# Editing a nanobody against a UPF0033 domain protein

The target, a UPF0033 domain-containing protein from Acetobacter orientalis: MMHDTPLLPDSTVPGIKVLDLIHEKCPMTFVRARLALDSLPSGGTLAVRLQGAEPLKNVKRSVLALGHLVLGEQPERDTIVILTVQKK

The starting binder, a nanobody (VHH): QLQLQESGPGLVKPSETLSLTCTVSGGSISVSYLYWGWIRQPPGKGLEWIGHIDANGTTHYEPSLENRVTISVDTSKNQFSLKLSSVTAADTAVYYCARIDLLTLRLHRGQGTLVTVSS

Predicted complex (target, then binder):
């Protein structure tokens, strides 16, 4: 039964973007997250995979400062966290 | 256990409205990080996203279908629905309802139901 699958970074689900940023360093993590948010409609969702506490803190702070909503932070493995953001 | 079951007519006449319902069991439909959506697969083609609705009632539709599609939720029945108006033969497909979990980035879908658009 093929009923439970991951959403991949190249997914074409309307209003949802998934970015894998585990190999990026600041400020490029925020730059790429910001560009993805700009491409989404209001109420759209960005999920970013981030490596380490510093990128997570910086991206989270930046998206909140822009007025977006953090839906959650989900540990994946090791120091990787999925940060889920809903565009205002 | 979570289950998603599609229901609705398997045959729809051209120009009419395709209407499907997804019944959700084994979990509540009213969860802030869950989206509820519809996917279709035309014969011999890949999967095509139609759209989804979130817990607040906000919808996001495939742009090419946006003018013809409505997705809605009935929380009292733990169901969500698809209406696709003005159908043509190009809308013939297997239709799947789906749950999108935005925290885990997992998608769960039903078994699908074939809808044929034919005179």
């Amino acid at each position: 039964m093929m009923h439970d699958t991951p959403l991949l970074p190249d997914s074409t689900v309307p209003g949802i973007k998934v970015l894998d940023l585990i190999h990026e360093k600041c400020p490029m993590t925020f730059v790429r997250a910001r560009l993805a948010l700009d491409s989404l409609p209001s109420g759209g969702t960005l999920a970013v995979r981030l490596q380490g506490a510093e990128p997570l803190k910086n991206v989270k702070r930046s998206v909140l400062a822009l007025g977006h909503l953090v839906l959650g932070e989900q540990p994946e493995r090791d120091t990787i966290v999925i940060l889920t953001v809903q565009k205002k | 256990q979570l289950q998603l079951q599609e229901s609705g007519p398997g045959l729809v006449k051209p120009s009419e409205t395709l209407s499907l319902t997804c019944t959700v069991s084994g979990g509540s439909i009213s969860v802030s990080y869950l989206y509820w959506g519809w996917i279709r697969q035309p014969p011999g083609k890949g999967l095509e996203w139609i759209g989804h609705i979130d817990a607040n009632g906000t919808t996001h539709y495939e742009p090419s279908l946006e003018n013809r599609v409505t997705i809605s939720v009935d929380t009292s029945k733990n169901q969500f629905s698809l209406k696709l108006s003005s159908v043509t033969a190009a809308d013939t497909a297997v239709y799947y309802c789906a749950r999108i979990d935005l925290l885990t980035l997992r998608l769960h879908r039903g078994q699908g139901t074939l809808v044929t658009v034919s005179s």

The site combines the target's N-terminal loop, from about His3 to Gly15, with a loop around Gly43 and strands carrying Ile16, Thr45, Ala47, Ile82, Thr84 and Gln86. The nanobody meets it with its three binding loops, CDR1, CDR2 and CDR3, and part of its framework. Numbering runs sequentially along each chain, without an antibody scheme.

All structures and outcomes here are computed predictions, and none comes from an assay. Each mutant is made from, and compared with, the best design so far, called the parent.

## Y61K

Problem: What happens when CDR2 trades the aromatic Tyr61 for a positively charged lysine?

Solution: Y61K is predicted to be neutral, and the starting design remains the parent. Both side chains only graze the target's Pro14, so there seems little to lose. Nearby, binder Tyr35 gives up a hydrogen bond to target Gln86 at no evident cost.

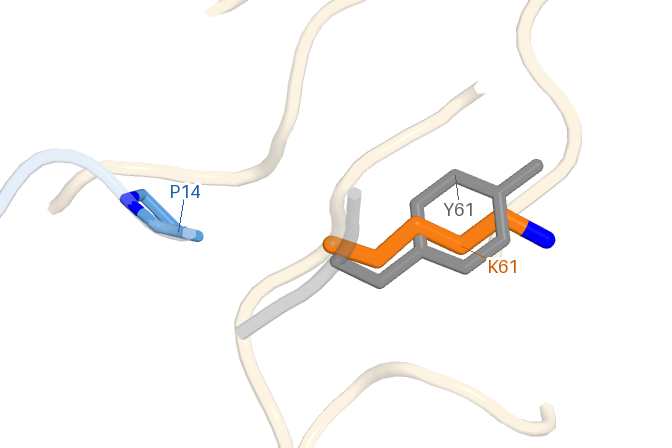
Y61K beside target Pro14, with the old side chain in gray, the new one in orange and the target in blue. Each close-up shows one of several predicted models, with close polar atoms joined by dashes; only those that persist from model to model count as bonds in the text.

## L103T

Problem: How does a smaller, polar threonine fare in place of Leu103 in CDR3?

Solution: L103T ranks lower and is dropped. Leucine rests against the target's Gly72, where the absence of a side chain leaves room for nonpolar packing. Threonine may cover that spot less well, but this mutant has no reliable modelled pose to check.

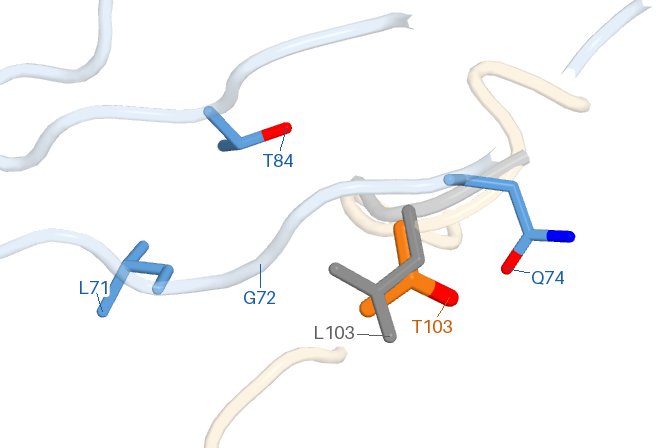
L103T with target Leu71, Gly72, Gln74 and Thr84.

## L107Y

Problem: Further along CDR3, what does replacing Leu107 with tyrosine do?

Solution: Computed binding goes up sharply, and L107Y becomes the parent. Leucine offers a backbone-to-backbone hydrogen bond with the target's Thr5. Tyrosine keeps it and also packs against target Thr5 and Leu7. Adding side-chain contact to the backbone pairing probably holds the N-terminal loop more securely, although binder Trp49 loses contact with target Pro14.

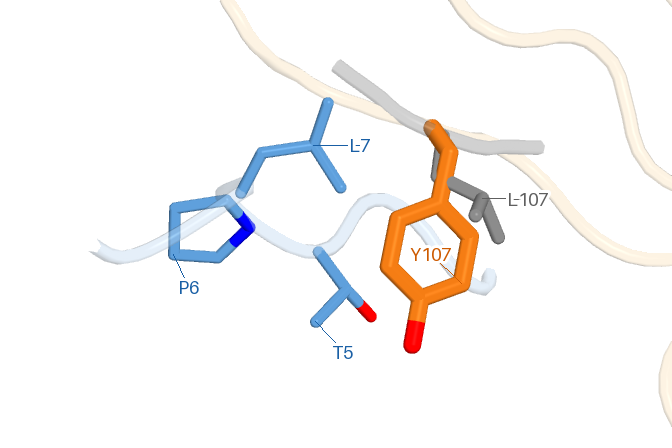
L107Y with target Thr5, Pro6 and Leu7.

## H60L

Problem: What follows when His60 in CDR2 becomes a nonpolar leucine?

Solution: H60L is expected to hurt, so histidine stays. Its ring lies against the target's Pro14, Gly15 and Pro41, while leucine keeps only the latter two. A flat ring may fit against Pro14 better than a branched chain does.

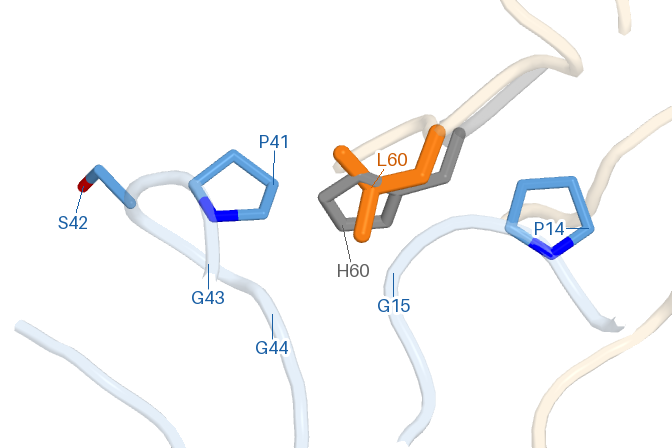
H60L with target Pro14, Gly15 and the loop from Pro41 to Gly44.

## S32Y

Problem: How does the design respond when the small Ser32 in CDR1 grows into tyrosine?

Solution: S32Y is predicted to bind far better and is carried forward alongside L107Y. Serine has no lasting contact with the target. Tyrosine packs against target Leu71 and hydrogen-bonds to its backbone. The longer side chain apparently spans a gap, bringing both a packing surface and a polar tip to that strand.

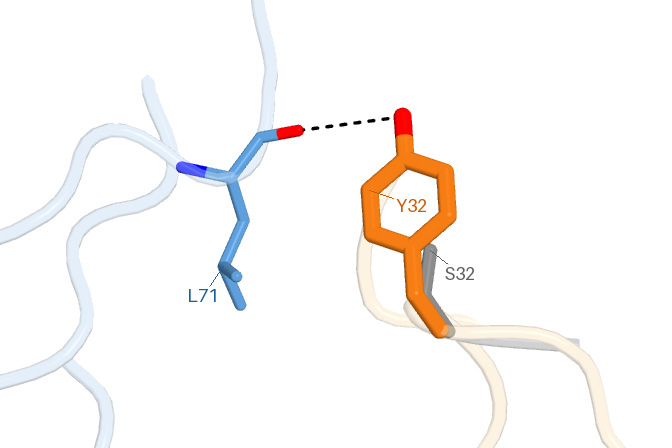
S32Y with target Leu71.

## T58I

Problem: Does it matter if Thr58 in CDR2 becomes the more hydrophobic isoleucine?

Solution: T58I ranks level with the parent and is not kept. Neither residue engages the target steadily, so the added nonpolar surface presumably has nothing to bury itself against.

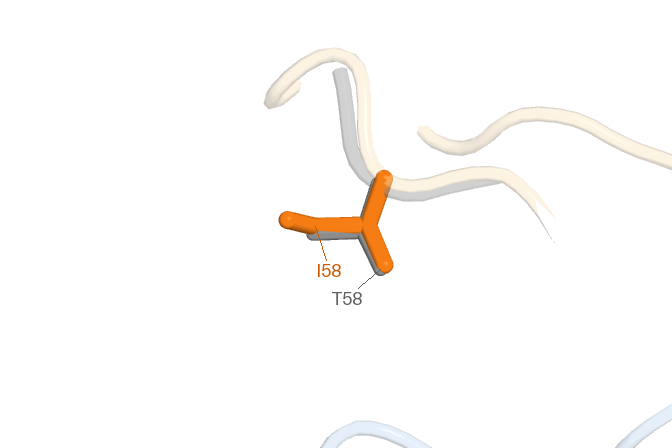
T58I, with no target residue near enough to draw.

## L105K

Problem: What is the effect of a charged lysine in place of Leu105 in CDR3?

Solution: L105K is predicted to be strongly deleterious and is discarded. Leucine pairs its backbone with the target's Leu7 and sets its side chain against target Ala47 and Ile82. The mutant's pose is too uncertain to describe, but a likely cause is the cost of taking a charge out of water and placing it on this nonpolar patch.

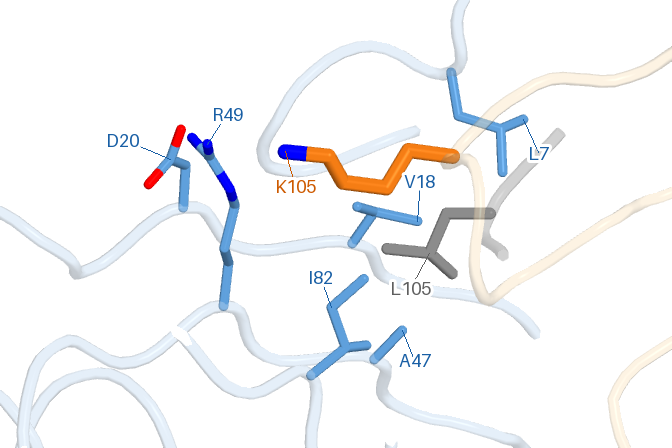
L105K with target Leu7, Val18, Asp20, Ala47, Arg49 and Ile82.

## L102V

Problem: What comes of shortening Leu102 in CDR3 to valine?

Solution: L102V ranks higher and joins the parent. Both residues contact the target's Thr45 and make a backbone hydrogen bond to its Thr84, but valine also packs against Thr84. Branching nearer the backbone may let it sit more snugly on these strands. Elsewhere, binder Tyr35 gains packing with target Thr45, and binder Asp54 and Asn56 gain hydrogen bonds to target Gln86, so the benefit may be spread across the interface.

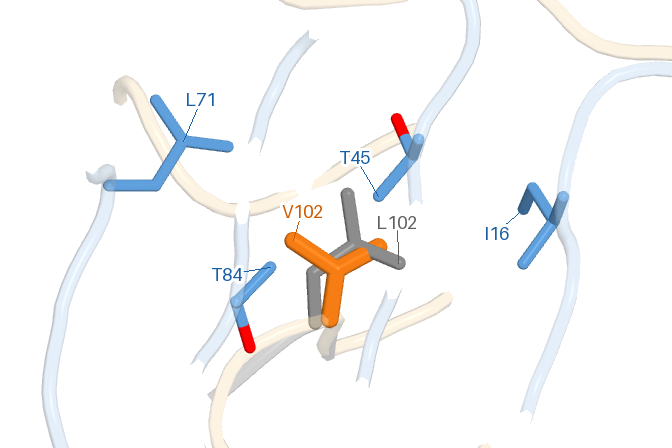
L102V with target Ile16, Thr45, Leu71 and Thr84.

## D54S

Problem: In CDR2, what happens when the acidic Asp54 becomes serine?

Solution: With D54S, computed binding holds steady, and the parent stands. Aspartate hydrogen-bonds to the target's Gln86, which serine scarcely reaches. That bond seems worth little, as is common when water can serve either partner instead.

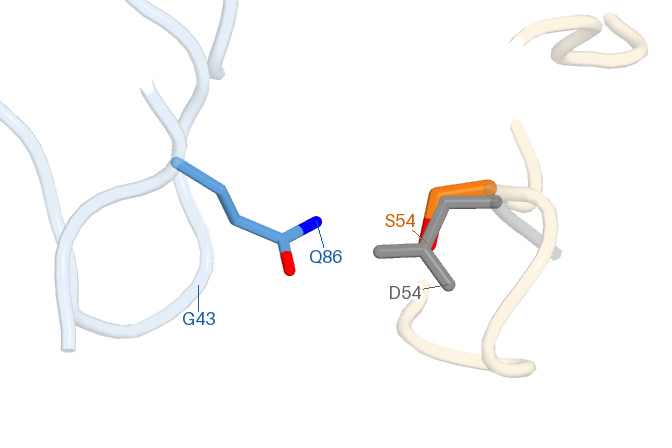
D54S with target Gly43 and Gln86.

## I100W

Problem: How does tryptophan, the largest side chain, fare in place of Ile100 in CDR3?

Solution: I100W is predicted to bind worse and is set aside. Isoleucine only brushes the target's Leu7 and Ile16, whereas tryptophan packs against both and against Val13. Binder Arg106 also gains contacts with target Asp4 and Thr5. These added contacts do not explain the decline, though crowding by the large ring is one possibility.

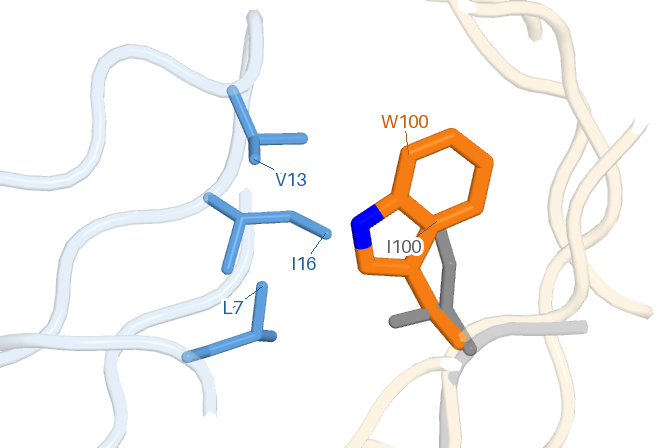
I100W with target Leu7, Val13 and Ile16.

## Y107F

Problem: What changes if Tyr107 in CDR3 sheds its hydroxyl to become phenylalanine?

Solution: Y107F makes no real difference to the ranking, and tyrosine is retained. Phenylalanine preserves the backbone bond to the target's Thr5 and the packing against Thr5 and Leu7. The hydroxyl therefore appears dispensable.

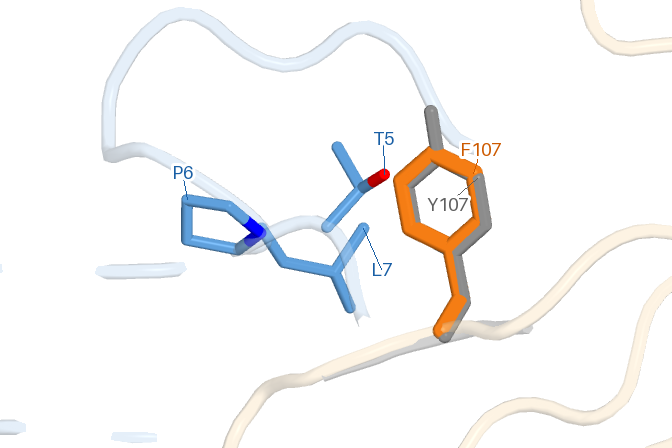
Y107F with target Thr5, Pro6 and Leu7.

## H52G

Problem: What if His52 in CDR2 is replaced by glycine, which has no side chain?

Solution: H52G is predicted to be neutral and is not adopted. Histidine hydrogen-bonds to the backbone of the target's Pro14 and leans on Ile16, while glycine does neither. Binder Tyr35 may compensate: it abandons target Thr45 and Gln86, contacts Val13 and takes over the bond to Pro14. Binder Leu4 also picks up contact with target Met2.

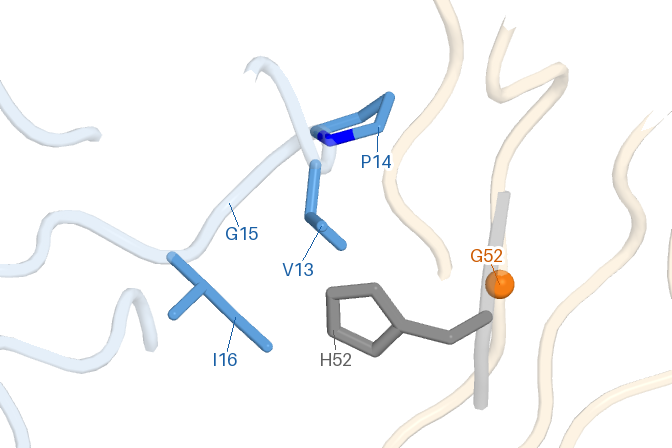
H52G with target Val13, Pro14, Gly15 and Ile16.

## Y35F

Problem: In CDR1, how does phenylalanine compare with Tyr35?

Solution: Y35F ranks about the same, leaving the parent in place. The ring still lies against the target's Ile16 and Thr45, but the hydrogen bonds to Thr45 and Gln86 go with the hydroxyl. Binder His60 also loses its bond to the backbone of target Ser42. These polar links seem to bring little net benefit.

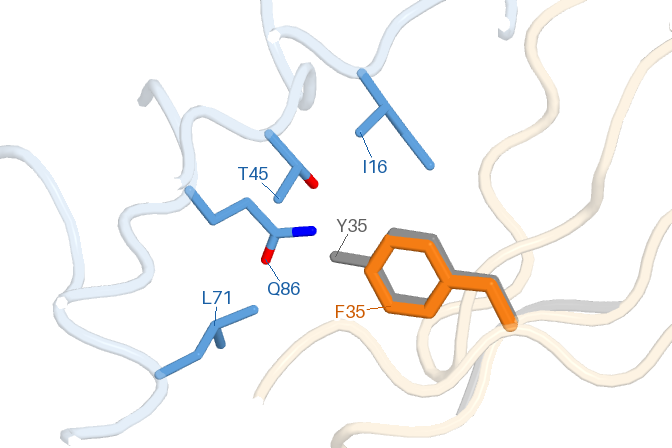
Y35F with target Ile16, Thr45, Leu71 and Gln86.

## I100R

Problem: What does a long, positively charged arginine do in place of Ile100 in CDR3?

Solution: Computed binding goes down steeply with I100R, so isoleucine stays. Isoleucine lightly touches the target's Leu7 and Ile16, and arginine only skims Leu8, Val13 and Ile16, none of which offers an opposite charge. Binder Leu105 and Tyr107 lose their backbone bonds to target Leu7 and Thr5, and binder Tyr35 its packing with target Thr45. Arginine seems to displace the N-terminal loop, and new contacts from binder Trp49 and Tyr107 to target Leu8 do not make up for it.

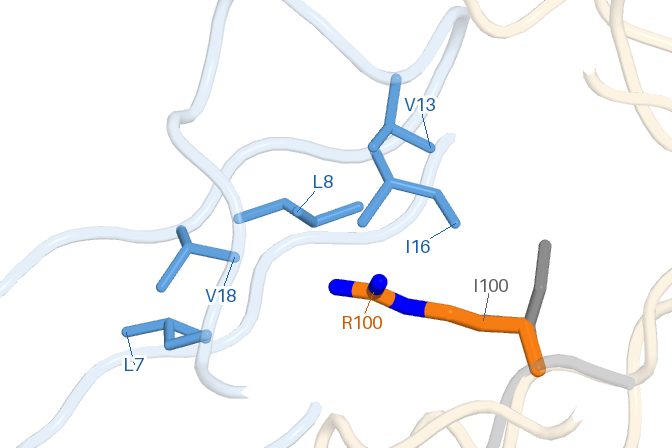
I100R with target Leu7, Leu8, Val13, Ile16 and Val18.

## D54A

Problem: What results from trimming Asp54 in CDR2 to alanine?

Solution: D54A is expected neither to help nor to hurt, and is not kept. Alanine gives up the hydrogen bond to the target's Gln86 and makes only glancing contact there. Together with D54S, this suggests that neither the bond nor the negative charge is required.

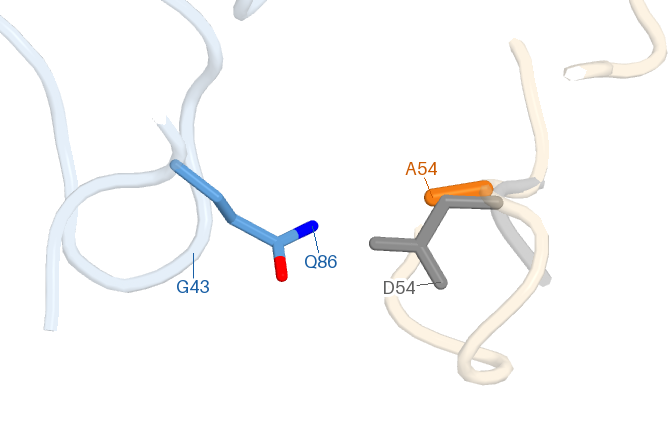
D54A with target Gly43 and Gln86.

## Y35T

Problem: How does the design fare when Tyr35 in CDR1 shrinks to threonine?

Solution: Y35T leaves computed binding about where it is, and tyrosine remains. Threonine has only faint contact with the target's Ile16 and loses tyrosine's links to Thr45 and Gln86. Binder Asp54 and Asn56 also let go of target Gln86, and binder His60 of target Pro41. New hydrogen bonds from binder His60 and Arg106 to the backbones of target Gly43 and Asp4 may offset this, or the lost contacts may simply matter little.

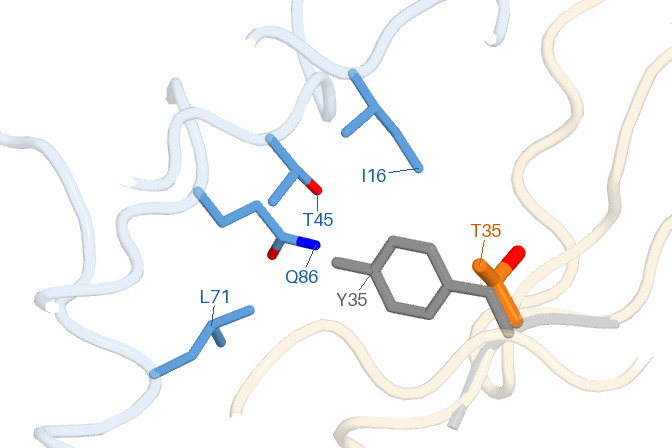
Y35T with target Ile16, Thr45, Leu71 and Gln86.

## Y107T

Problem: What does the same swap, tyrosine to threonine, do at position 107 in CDR3?

Solution: Y107T is predicted to be neutral, so the parent is unchanged. Threonine keeps the backbone pairing with the target's Thr5 and the packing against Leu7, and replaces tyrosine's packing on Thr5 with further hydrogen bonds to it. Binder Arg109 adds a backbone bond with target His3. A ring thus seems optional if the side chain engages Thr5 and Leu7 another way.

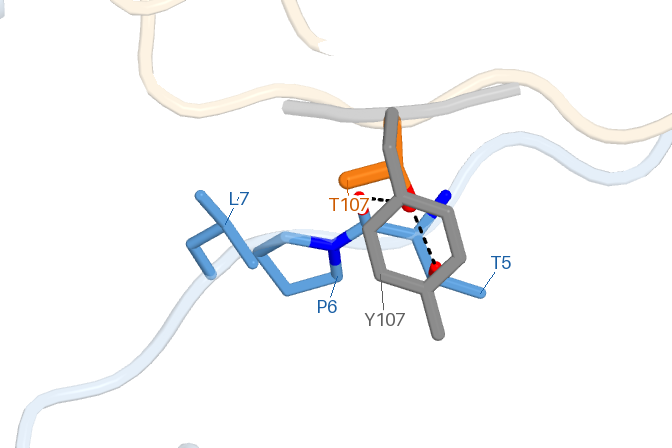
Y107T with target Thr5, Pro6 and Leu7.

## H108Y

Problem: At the end of CDR3, what follows from changing His108 to tyrosine?

Solution: H108Y ranks alongside the parent and is not carried forward. Histidine lies against the target's His3 and Asp4, while tyrosine shifts to Met2 and His3. Binder Arg106 gains a hydrogen bond to the backbone of target Asp4 as binder Asn56 loses one to target Gln86. The exchanges appear to balance.

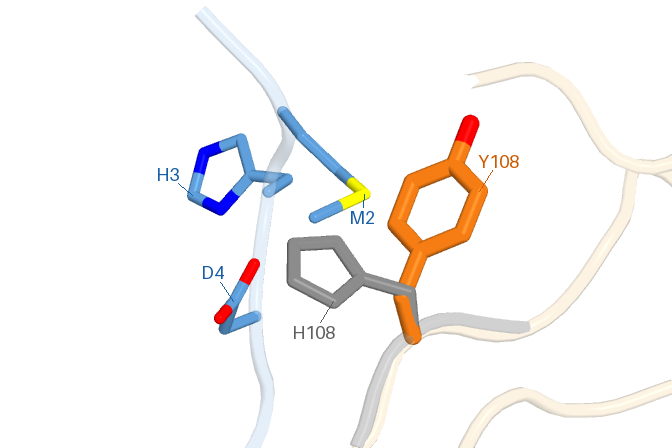
H108Y with target Met2, His3 and Asp4.

## R106L

Problem: What happens when the charged Arg106 in CDR3 becomes leucine?

Solution: R106L is predicted to bind about as well as the parent, which keeps its arginine. In the parent, arginine rests against the target's Asp4 without a steady salt bridge, and leucine contacts both Asp4 and Pro6. The positive charge seems to add little despite its acidic neighbor.

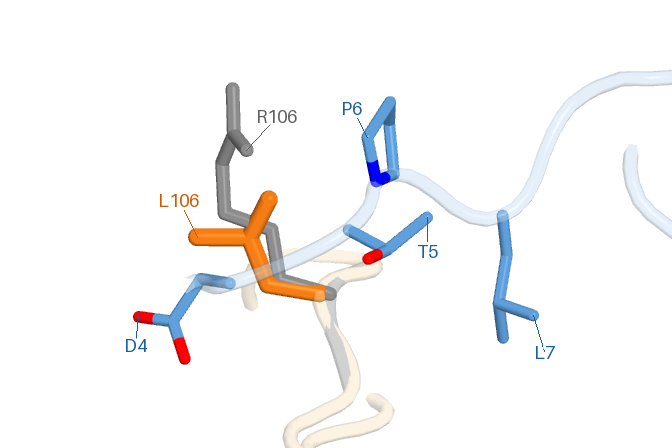
R106L with target Asp4, Thr5, Pro6 and Leu7.

## The final design and what the target favors

The best design of the series carries S32Y, L102V and L107Y. It ranks far higher than the start, and its interface is predicted with confidence.

Its sequence: QLQLQESGPGLVKPSETLSLTCTVSGGSISVYYLYWGWIRQPPGKGLEWIGHIDANGTTHYEPSLENRVTISVDTSKNQFSLKLSSVTAADTAVYYCARIDVLTLRYHRGQGTLVTVSS

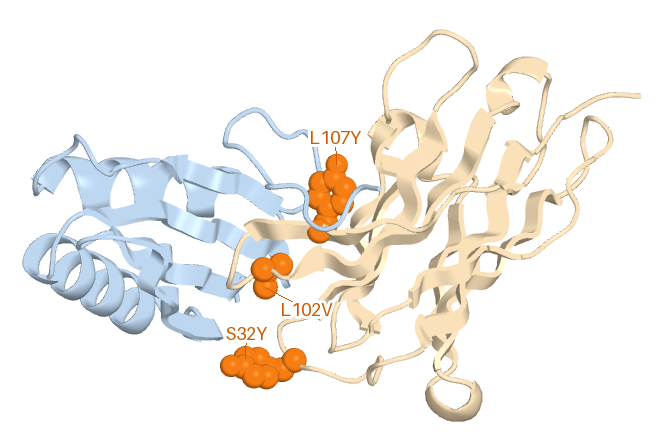
The final complex, with the target in pale blue, the binder in pale orange and the side chains changed by S32Y, L102V and L107Y as orange spheres.

The predictions favor a CDR3 that pairs its backbone with the target's Thr5 and Leu7 while laying nonpolar side chains on the strands. That means binder Leu105 against target Val18, Ala47 and Ile82, binder Leu103 over target Gly72, and a compact binder Val102 against target Thr45 and Thr84. Binder position 107 does best with a side chain that engages both target Thr5 and Leu7, as tyrosine, phenylalanine and threonine all do.

Outside CDR3, they favor tyrosine at binder position 32, long enough to reach target Leu71, and histidine over leucine at position 60, beside target Pro14. Binder positions 35, 52, 54, 58, 61, 106 and 108 tolerate the edits tried, at least one at a time, and hydrogen bonds to target Gln86 appear optional.

The choices to avoid, according to the predictions, are a small polar residue such as threonine at binder position 103, the bulk of tryptophan at 100 and, above all, a positive charge at 100 or 105, where the target presents nonpolar side chains.